Engineer: How does a nanobody grip a site where aromatic side chains sit among charged ones and exposed backbone? The target is a DUF2188 domain-containing protein from Cupriavidus.

Target: MASKDVHVVAAGDRWAVVADGGHGRETFRTQKEAIAAGWEQARQRQVDLLIHGRDGHVRERNRFGTEPADASG

Starting nanobody: QVQLVESGGGLVQAGGSLRLSCTASGRTSSILSMAWFRQAPGKERDRVSAIRWADGITWYHDSVKGRFTISRDNAKNTVYLQMNSLKPEDTAVYYCAAQVRVSDDSPDSEFYWGQGTQVTVSS

A model of the two together, with the target as the first chain:
């Protein structure tokens, strides 16, 4: 199971953090709160965090939870 | 592309403090987040702290919570790591990293790394 990325998505007038399998789907009043929670989950699971806009499109992939190849070297 | 230059490392006694700085140049408007990693001899590189550039959301490894503080100065494209109550186990090369959007209309990003700065904490 190489990637079970964590997603931050709009959920009506709230924001949800969604992990693989839908486990522990928690909602937050603001996107900022959801991002903070999602970032910690992605780091713990060592996966990427995908932040979606209200239109459903991914607007940012945060790769902090993975160890990418060193592009500089 | 983005270049990162760290400074502020050195030798300090246990219980002491150091402040690391990392200044970014190049495509700095595309930076999404900046982070500090560290690598002790014979160990894997480990995450220390990170900060999102736009909204300032921070993250800390449990081993440094309450002792280290990450901050940023937008005008100088600089991130800082204030390290207090240092312990010998904090000894490592500390690397600055930036996560940079590959293009303005893409969600994808890639990491850029600094050269590292040595921090040595003596007991």
């Amino acid at each position: 199971m190489a990637s079970k990325d964590v997603h931050v998505v709009a959920a009506g007038d709230r924001w949800a953090v969604v992990a693989d399998g839908g486990h522990g789907r928690e909602t937050f009043r603001t996107q900022k709160e959801a991002i903070a929670a999602g970032w910690e989950q992605a780091r713990q699971r060592q996966v990427d965090l995908l932040i979606h806009g209200r239109d459903g499109h991914v607007r940012e992939r945060n790769r902090f939870g993975t160890e990418p190849a060193d592009a500089s070297g | 592309q983005v270049q990162l230059v760290e400074s502020g490392g050195g030798l300090v006694q246990a219980g002491g403090s150091l402040r690391l700085s990392c200044t970014a140049s190049g495509r700095t408007s595309s930076i999404l987040s900046m982070a500090w990693f560290r690598q002790a001899p014979g160990k894997e590189r480990d995450r220390v702290s990170a900060i999102r550039w736009a909204d300032g959301i921070t993250w800390y490894h449990d081993s440094v919570k309450g002792r280290f503080t990450i901050s940023r100065d937008n005008a100088k494209n600089t991130v800082y790591l204030q390290m207090n109550s240092l312990k010998p186990e904090d000894t490592a090369v500390y690397y600055c990293a930036a996560q940079v959007r590959v293009s303005d209309d893409s969600p994808d990003s890639e990491f850029y790394w600094g050269q590292g700065t040595q921090v040595t904490v003596s007991s």

Analyst: It has to cover the target's Trp39 and Phe64 while satisfying polar groups along Glu60 to Arg63. Every structure and outcome here comes from prediction, not measurement. Numbering is sequential along each chain, with no antibody scheme. Each trial edits the best binder so far, called the reference.

Engineer: Take Asp55Trp/Ile57Glu/Ser109Asp. In CDR2, Asp55 grazes target Lys32, and Ile57 rests against target Lys32, Ile35, Ala36 and Trp39. In CDR3, Ser109 hydrogen-bonds with target Arg61 and Arg63.

Analyst: This is expected to be a far weaker binder, with no reliable pose. A charge against that largely nonpolar helix face may be costly, but the edits aren't separated.

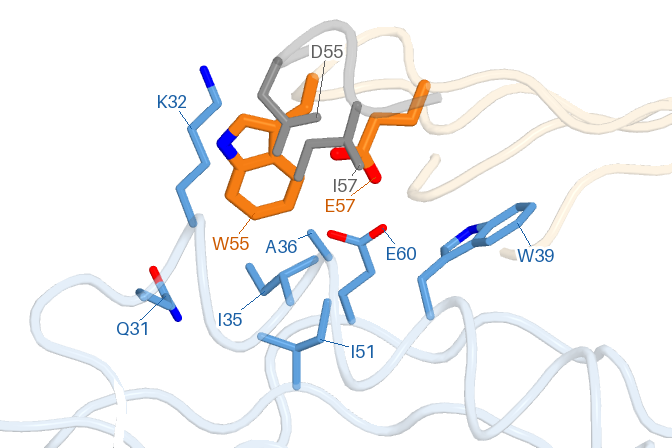
Ile57Glu and Asp55Trp near target Lys32, Ile35 and Trp39, with old side chains gray, new ones orange and target residues blue. Here and below, any dashes link polar atoms that lie close in one sampled model; the description keeps to bonds found in a majority of the models.

Engineer: What about Asp55Trp/Gln99Tyr? Asp55 has that glancing contact, while Gln99 in CDR3 lies against target Asn62 and Arg63, hydrogen-bonding to the latter's backbone.

Analyst: Expect a weaker binder. Its placement is uncertain, so contacts can't explain why; either bulky ring might fit poorly.

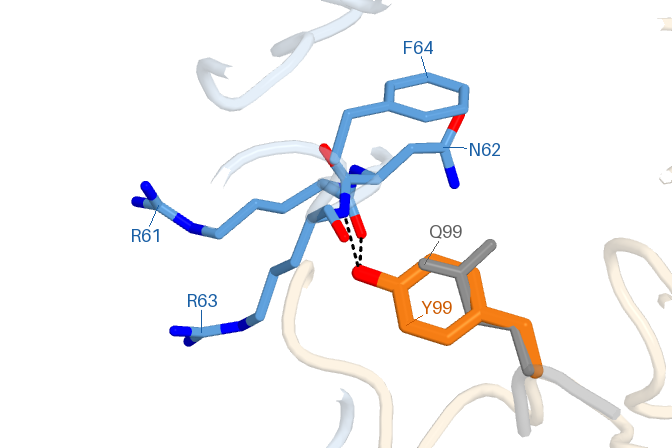
Gln99Tyr beside target Asn62 and Arg63.

Engineer: And Pro107Tyr? This CDR3 proline touches target Val58 and Glu60, and pairs backbone to backbone with Arg61.

Analyst: That is expected to be a stronger binder, and it becomes the reference. Tyrosine keeps those contacts and adds packing against target Arg59 and Arg61, so broader coverage of the strand probably helps.

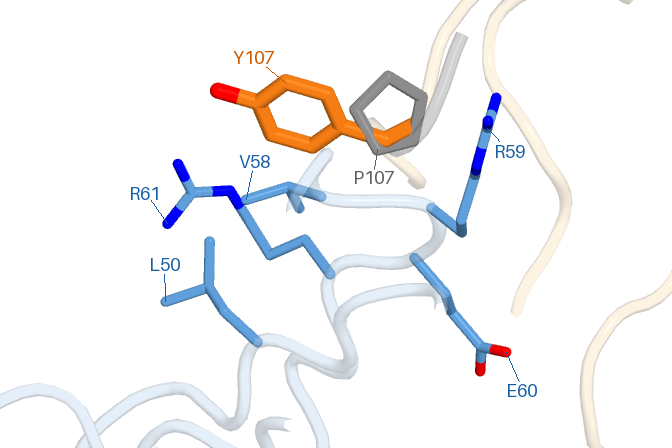
Pro107Tyr along target Val58 to Arg61.

Engineer: Consider Ile57Val/Asp108Ile. Ile57 sits on the target helix, and Asp108 in CDR3 forms a salt bridge with target Arg61.

Analyst: A much weaker binder is expected, without a dependable pose. Valine offers less packing surface and isoleucine cannot form the bridge; either loss could matter.

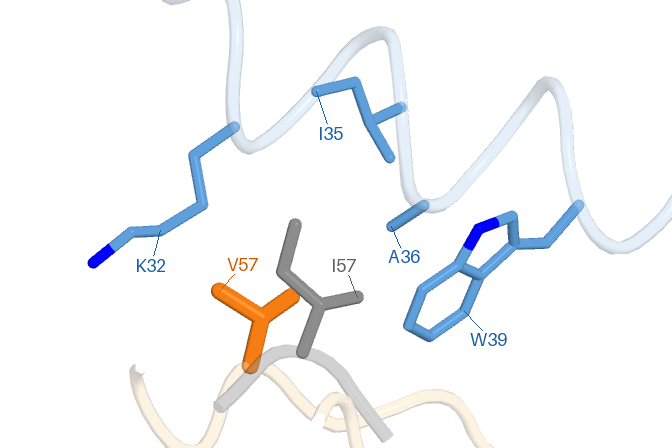
Ile57Val facing target Lys32, Ile35, Ala36 and Trp39.

Engineer: How about Ser33Phe/Arg52His? Ser33 in CDR1 just brushes target Asn62. Arg52 in CDR2 contacts target Ile35 and Trp39 and pairs with the charge of Glu60.

Analyst: The pair is expected to give a stronger binder, and both edits carry forward. Phe33 meets target Trp39, Asn62 and Phe64, while His52 touches Trp39 and hydrogen-bonds to Glu60. Binder Ala35 and Phe111 lose contact with Phe64. Aromatic packing plausibly helps, though neither edit can take sole credit.

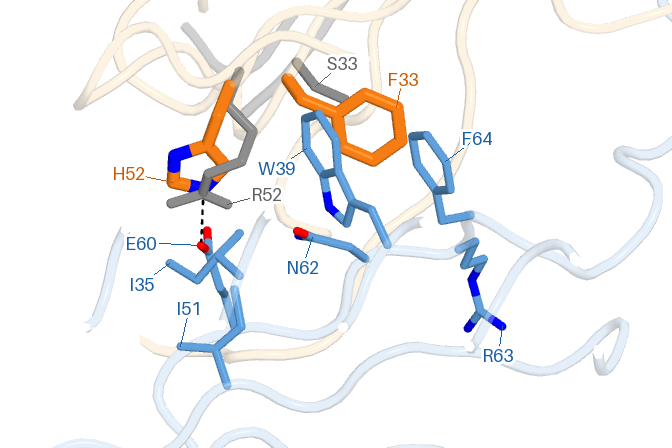
Ser33Phe and Arg52His among target Trp39, Glu60, Asn62 and Phe64.

Engineer: What of Leu32Asn/Gln99Asp? Leu32 in CDR1 leans on target Glu60, and Gln99 on Asn62 and Arg63.

Analyst: Expected binding is about the same, so the reference stands. Asn32 retains its contact and adds a hydrogen bond to the target's Arg61 backbone. Asp99 keeps the bond to Arg63 but loses its packing. Gain and loss may cancel.

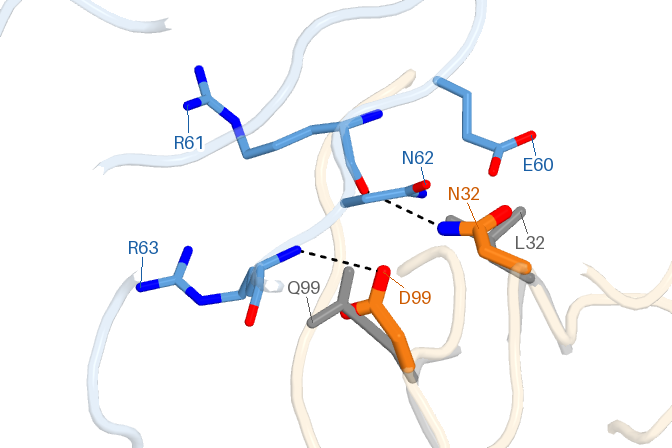
Leu32Asn and Gln99Asp along target Glu60 to Arg63.

Engineer: And Gln99Asp alone, changing that same neighbor of target Asn62 and Arg63?

Analyst: It is expected to be a far weaker binder, and no trustworthy pose emerges. That suggests Asn32 compensates for Asp99, perhaps through its extra hydrogen bond.

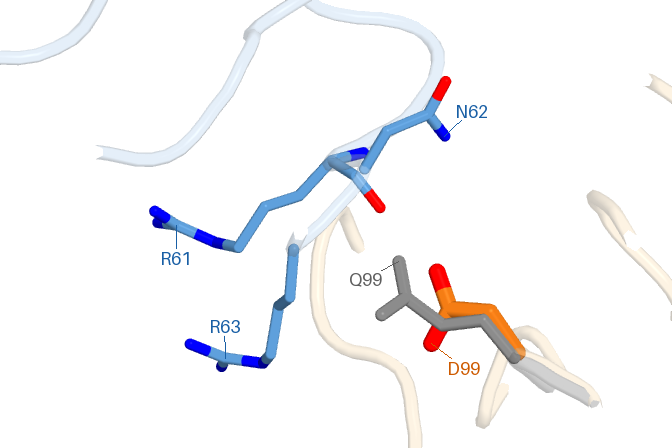
Gln99Asp laid onto the earlier design's pose, near target Arg61, Asn62 and Arg63.

Engineer: Take Phe33Leu, where the ring touches target Trp39, Asn62 and Phe64.

Analyst: Expect a much weaker binder, one that can't be placed reliably. Leucine is also hydrophobic, so this position probably needs the size or flat face of a ring.

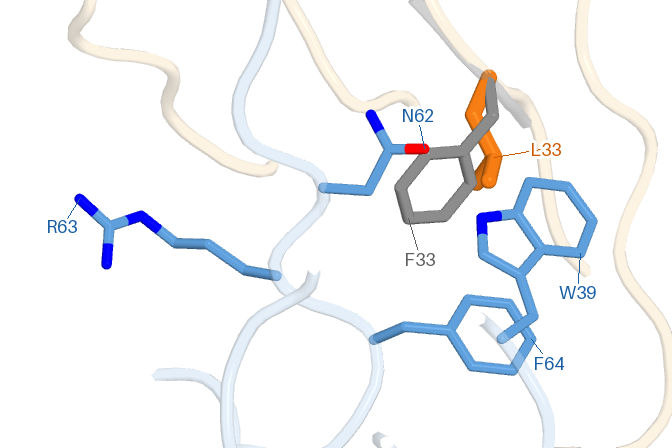
Phe33Leu laid onto the earlier design's pose, near target Trp39, Asn62 and Phe64.

Engineer: What about Leu32Asn/Asp55Arg/Gln99Asp? Leu32 touches target Glu60, Asp55 now rests on Lys32, and Gln99 meets Asn62 and Arg63.

Analyst: This is expected to be a stronger binder, and all three edits enter the reference. Arg55 packs against target Ile35, forms a salt bridge with Glu60 and hydrogen-bonds to Lys32 through its own backbone. Asn32 and Asp99 bond as before. Since that pair is neutral by itself, arginine appears to supply the gain, probably through its reach and positive charge.

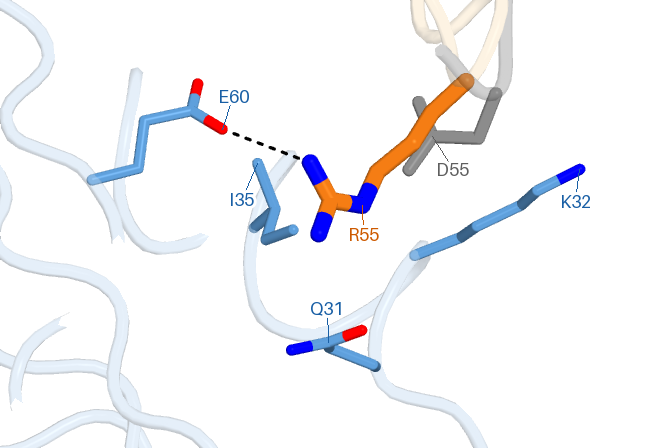
Asp55Arg near target Lys32, Ile35 and Glu60.

Engineer: Consider Trp59Phe/Tyr107Pro/Asp108Glu. Trp59 in CDR2 covers target Trp39, Arg43 and Phe64 and hydrogen-bonds to Glu40. Tyr107 lines the target strand, and Asp108 pairs with its Arg61.

Analyst: A far weaker binder is expected. Phe59 loses Phe64 and the Glu40 bond, Pro107 loses packing against Arg61, and Glu108 finds no lasting partner despite keeping its charge. Each loss may contribute.

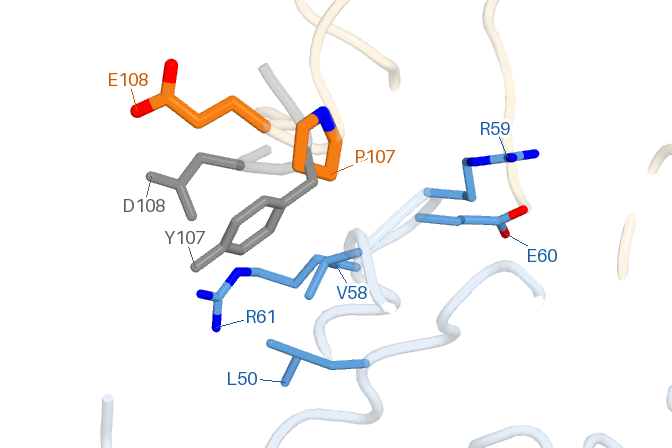
Tyr107Pro and Asp108Glu beside target Val58 to Arg61.

Engineer: And Ile57Thr/Asp108Asn/Ser109Asp? Ile57 contacts the target helix, Asp108 pairs with target Arg61, and Ser109 bonds to Arg61 and Arg63.

Analyst: That is expected to be a much weaker binder, with its pose unresolved. Added polarity on the helix, a neutralized salt bridge or disrupted serine bonding could each be responsible.

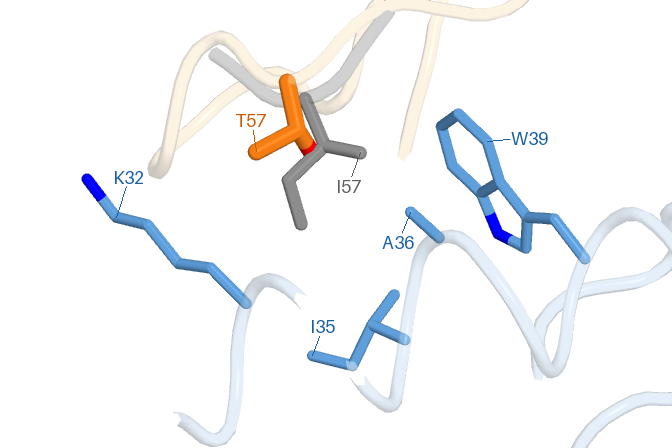
Ile57Thr laid onto the earlier design's pose, facing target Lys32, Ile35, Ala36 and Trp39.

Engineer: How about Trp53Arg/Ala54Ser? Neither CDR2 residue consistently touches the target.

Analyst: It is expected to bind about as well, and the reference stays. Neither replacement makes steady contact, which probably explains the tolerance.

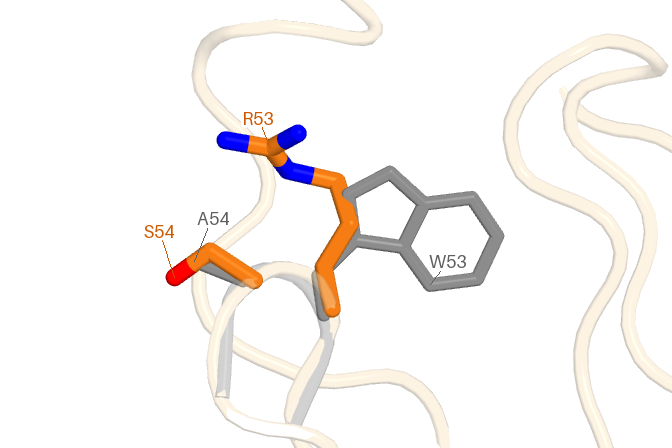
Trp53Arg and Ala54Ser, with no target residue close enough to draw.

Engineer: Take Ile57Asp/Asp99Ile/Asp108Val. The old residues meet the target's helix, Arg63 backbone and Arg61 charge, respectively.

Analyst: Expect a far weaker binder, lacking a credible pose. Charge replaces a nonpolar contact, and nonpolar groups replace two polar ones. Any of these mismatches might account for it.

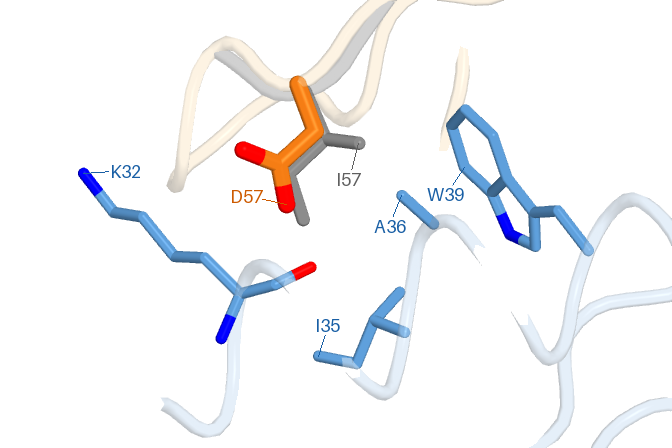
Ile57Asp laid onto the earlier design's pose, near target Lys32, Ile35, Ala36 and Trp39.

Engineer: What of Phe111Leu? This CDR3 ring lies against Glu67 and Pro68 in a target loop.

Analyst: A comparable binder is expected, so the reference keeps phenylalanine. Leucine holds on to target Glu67 and trades Pro68 for Arg63, suggesting that a ring is optional here.

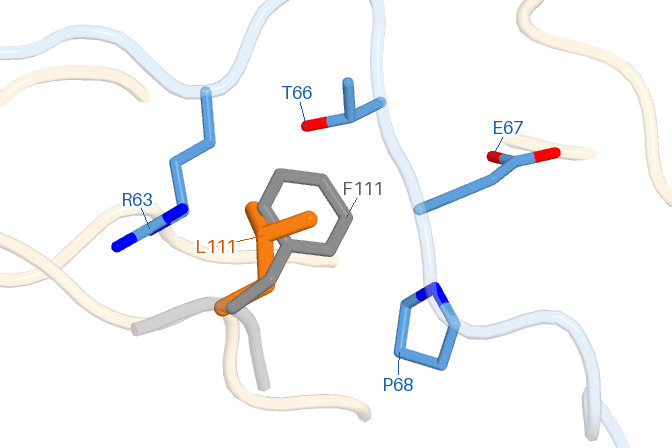
Phe111Leu near target Arg63, Glu67 and Pro68.

Engineer: And Trp59Ile? Tryptophan touches target Trp39, Arg43 and Phe64 and bonds to Glu40.

Analyst: This is expected to be a weaker binder. Isoleucine keeps all three packing partners but cannot donate the hydrogen bond. That loss probably matters, though contacts also shift elsewhere, with binder Ala50 leaving target Phe64.

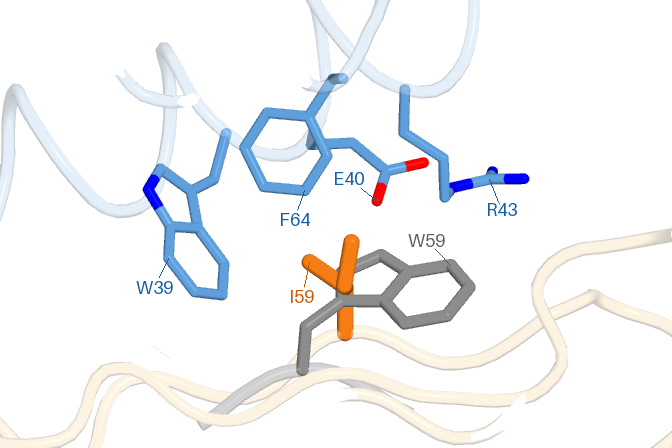
Trp59Ile among target Trp39, Glu40, Arg43 and Phe64.

Engineer: Consider Phe33Leu/Tyr107Phe. Phe33 now touches target Trp39, Asn62, Arg63 and Phe64, while Tyr107 spans Val58 to Arg61.

Analyst: A much weaker binder is expected. Phe107 preserves tyrosine's contacts, but Leu33 loses target Arg63, and framework Arg47 loses its bonds to target Phe64 and Glu67. Leucine is the likelier cause, given its earlier trial alone, though a role for the tyrosine hydroxyl remains possible.

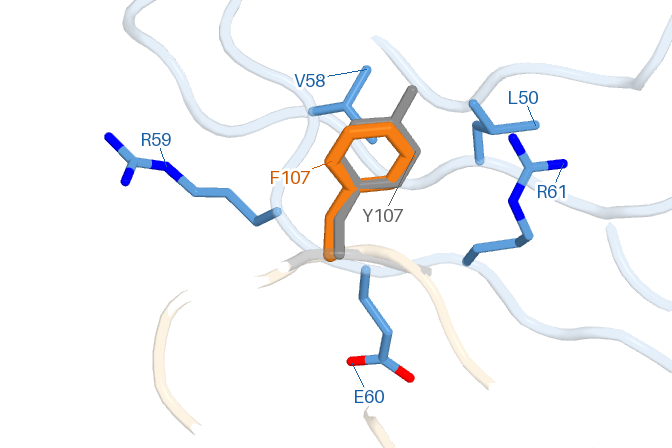
Tyr107Phe along target Val58 to Arg61.

Engineer: Which design comes out best overall?

Analyst: The one carrying Leu32Asn/Ser33Phe/Arg52His/Asp55Arg/Gln99Asp/Pro107Tyr. It is expected to be a far stronger binder than the start, and its interface is predicted with confidence.

Its sequence: QVQLVESGGGLVQAGGSLRLSCTASGRTSSINFMAWFRQAPGKERDRVSAIHWARGITWYHDSVKGRFTISRDNAKNTVYLQMNSLKPEDTAVYYCAADVRVSDDSYDSEFYWGQGTQVTVSS

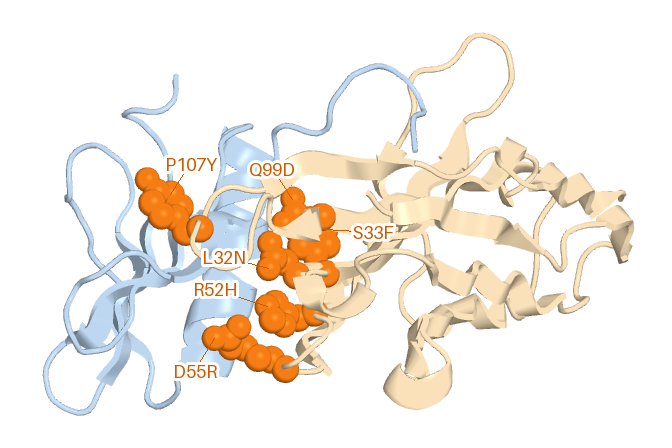
The whole final complex, with the target pale blue, the binder pale orange and side chains that differ from the start as orange spheres.

Engineer: So what does this target want from a binder?

Analyst: The predictions favor aromatic rings around its Trp39 and Phe64: binder Phe33, and Trp59 with its hydrogen bond to target Glu40. Along the target strand they favor a broad side chain like Tyr107, plus polar or positive partners for Glu60, supplied by binder His52 and Arg55.

They also support keeping the binder's nonpolar Ile57 on the helix, and its acidic Asp108 and small polar Ser109 by target Arg61, although those positions change only in combinations. Binder positions 53, 54 and 111 tolerate the replacements tried. The predictions argue against leucine at 33, smaller nonpolar residues at 59, and Asp99 without Asn32.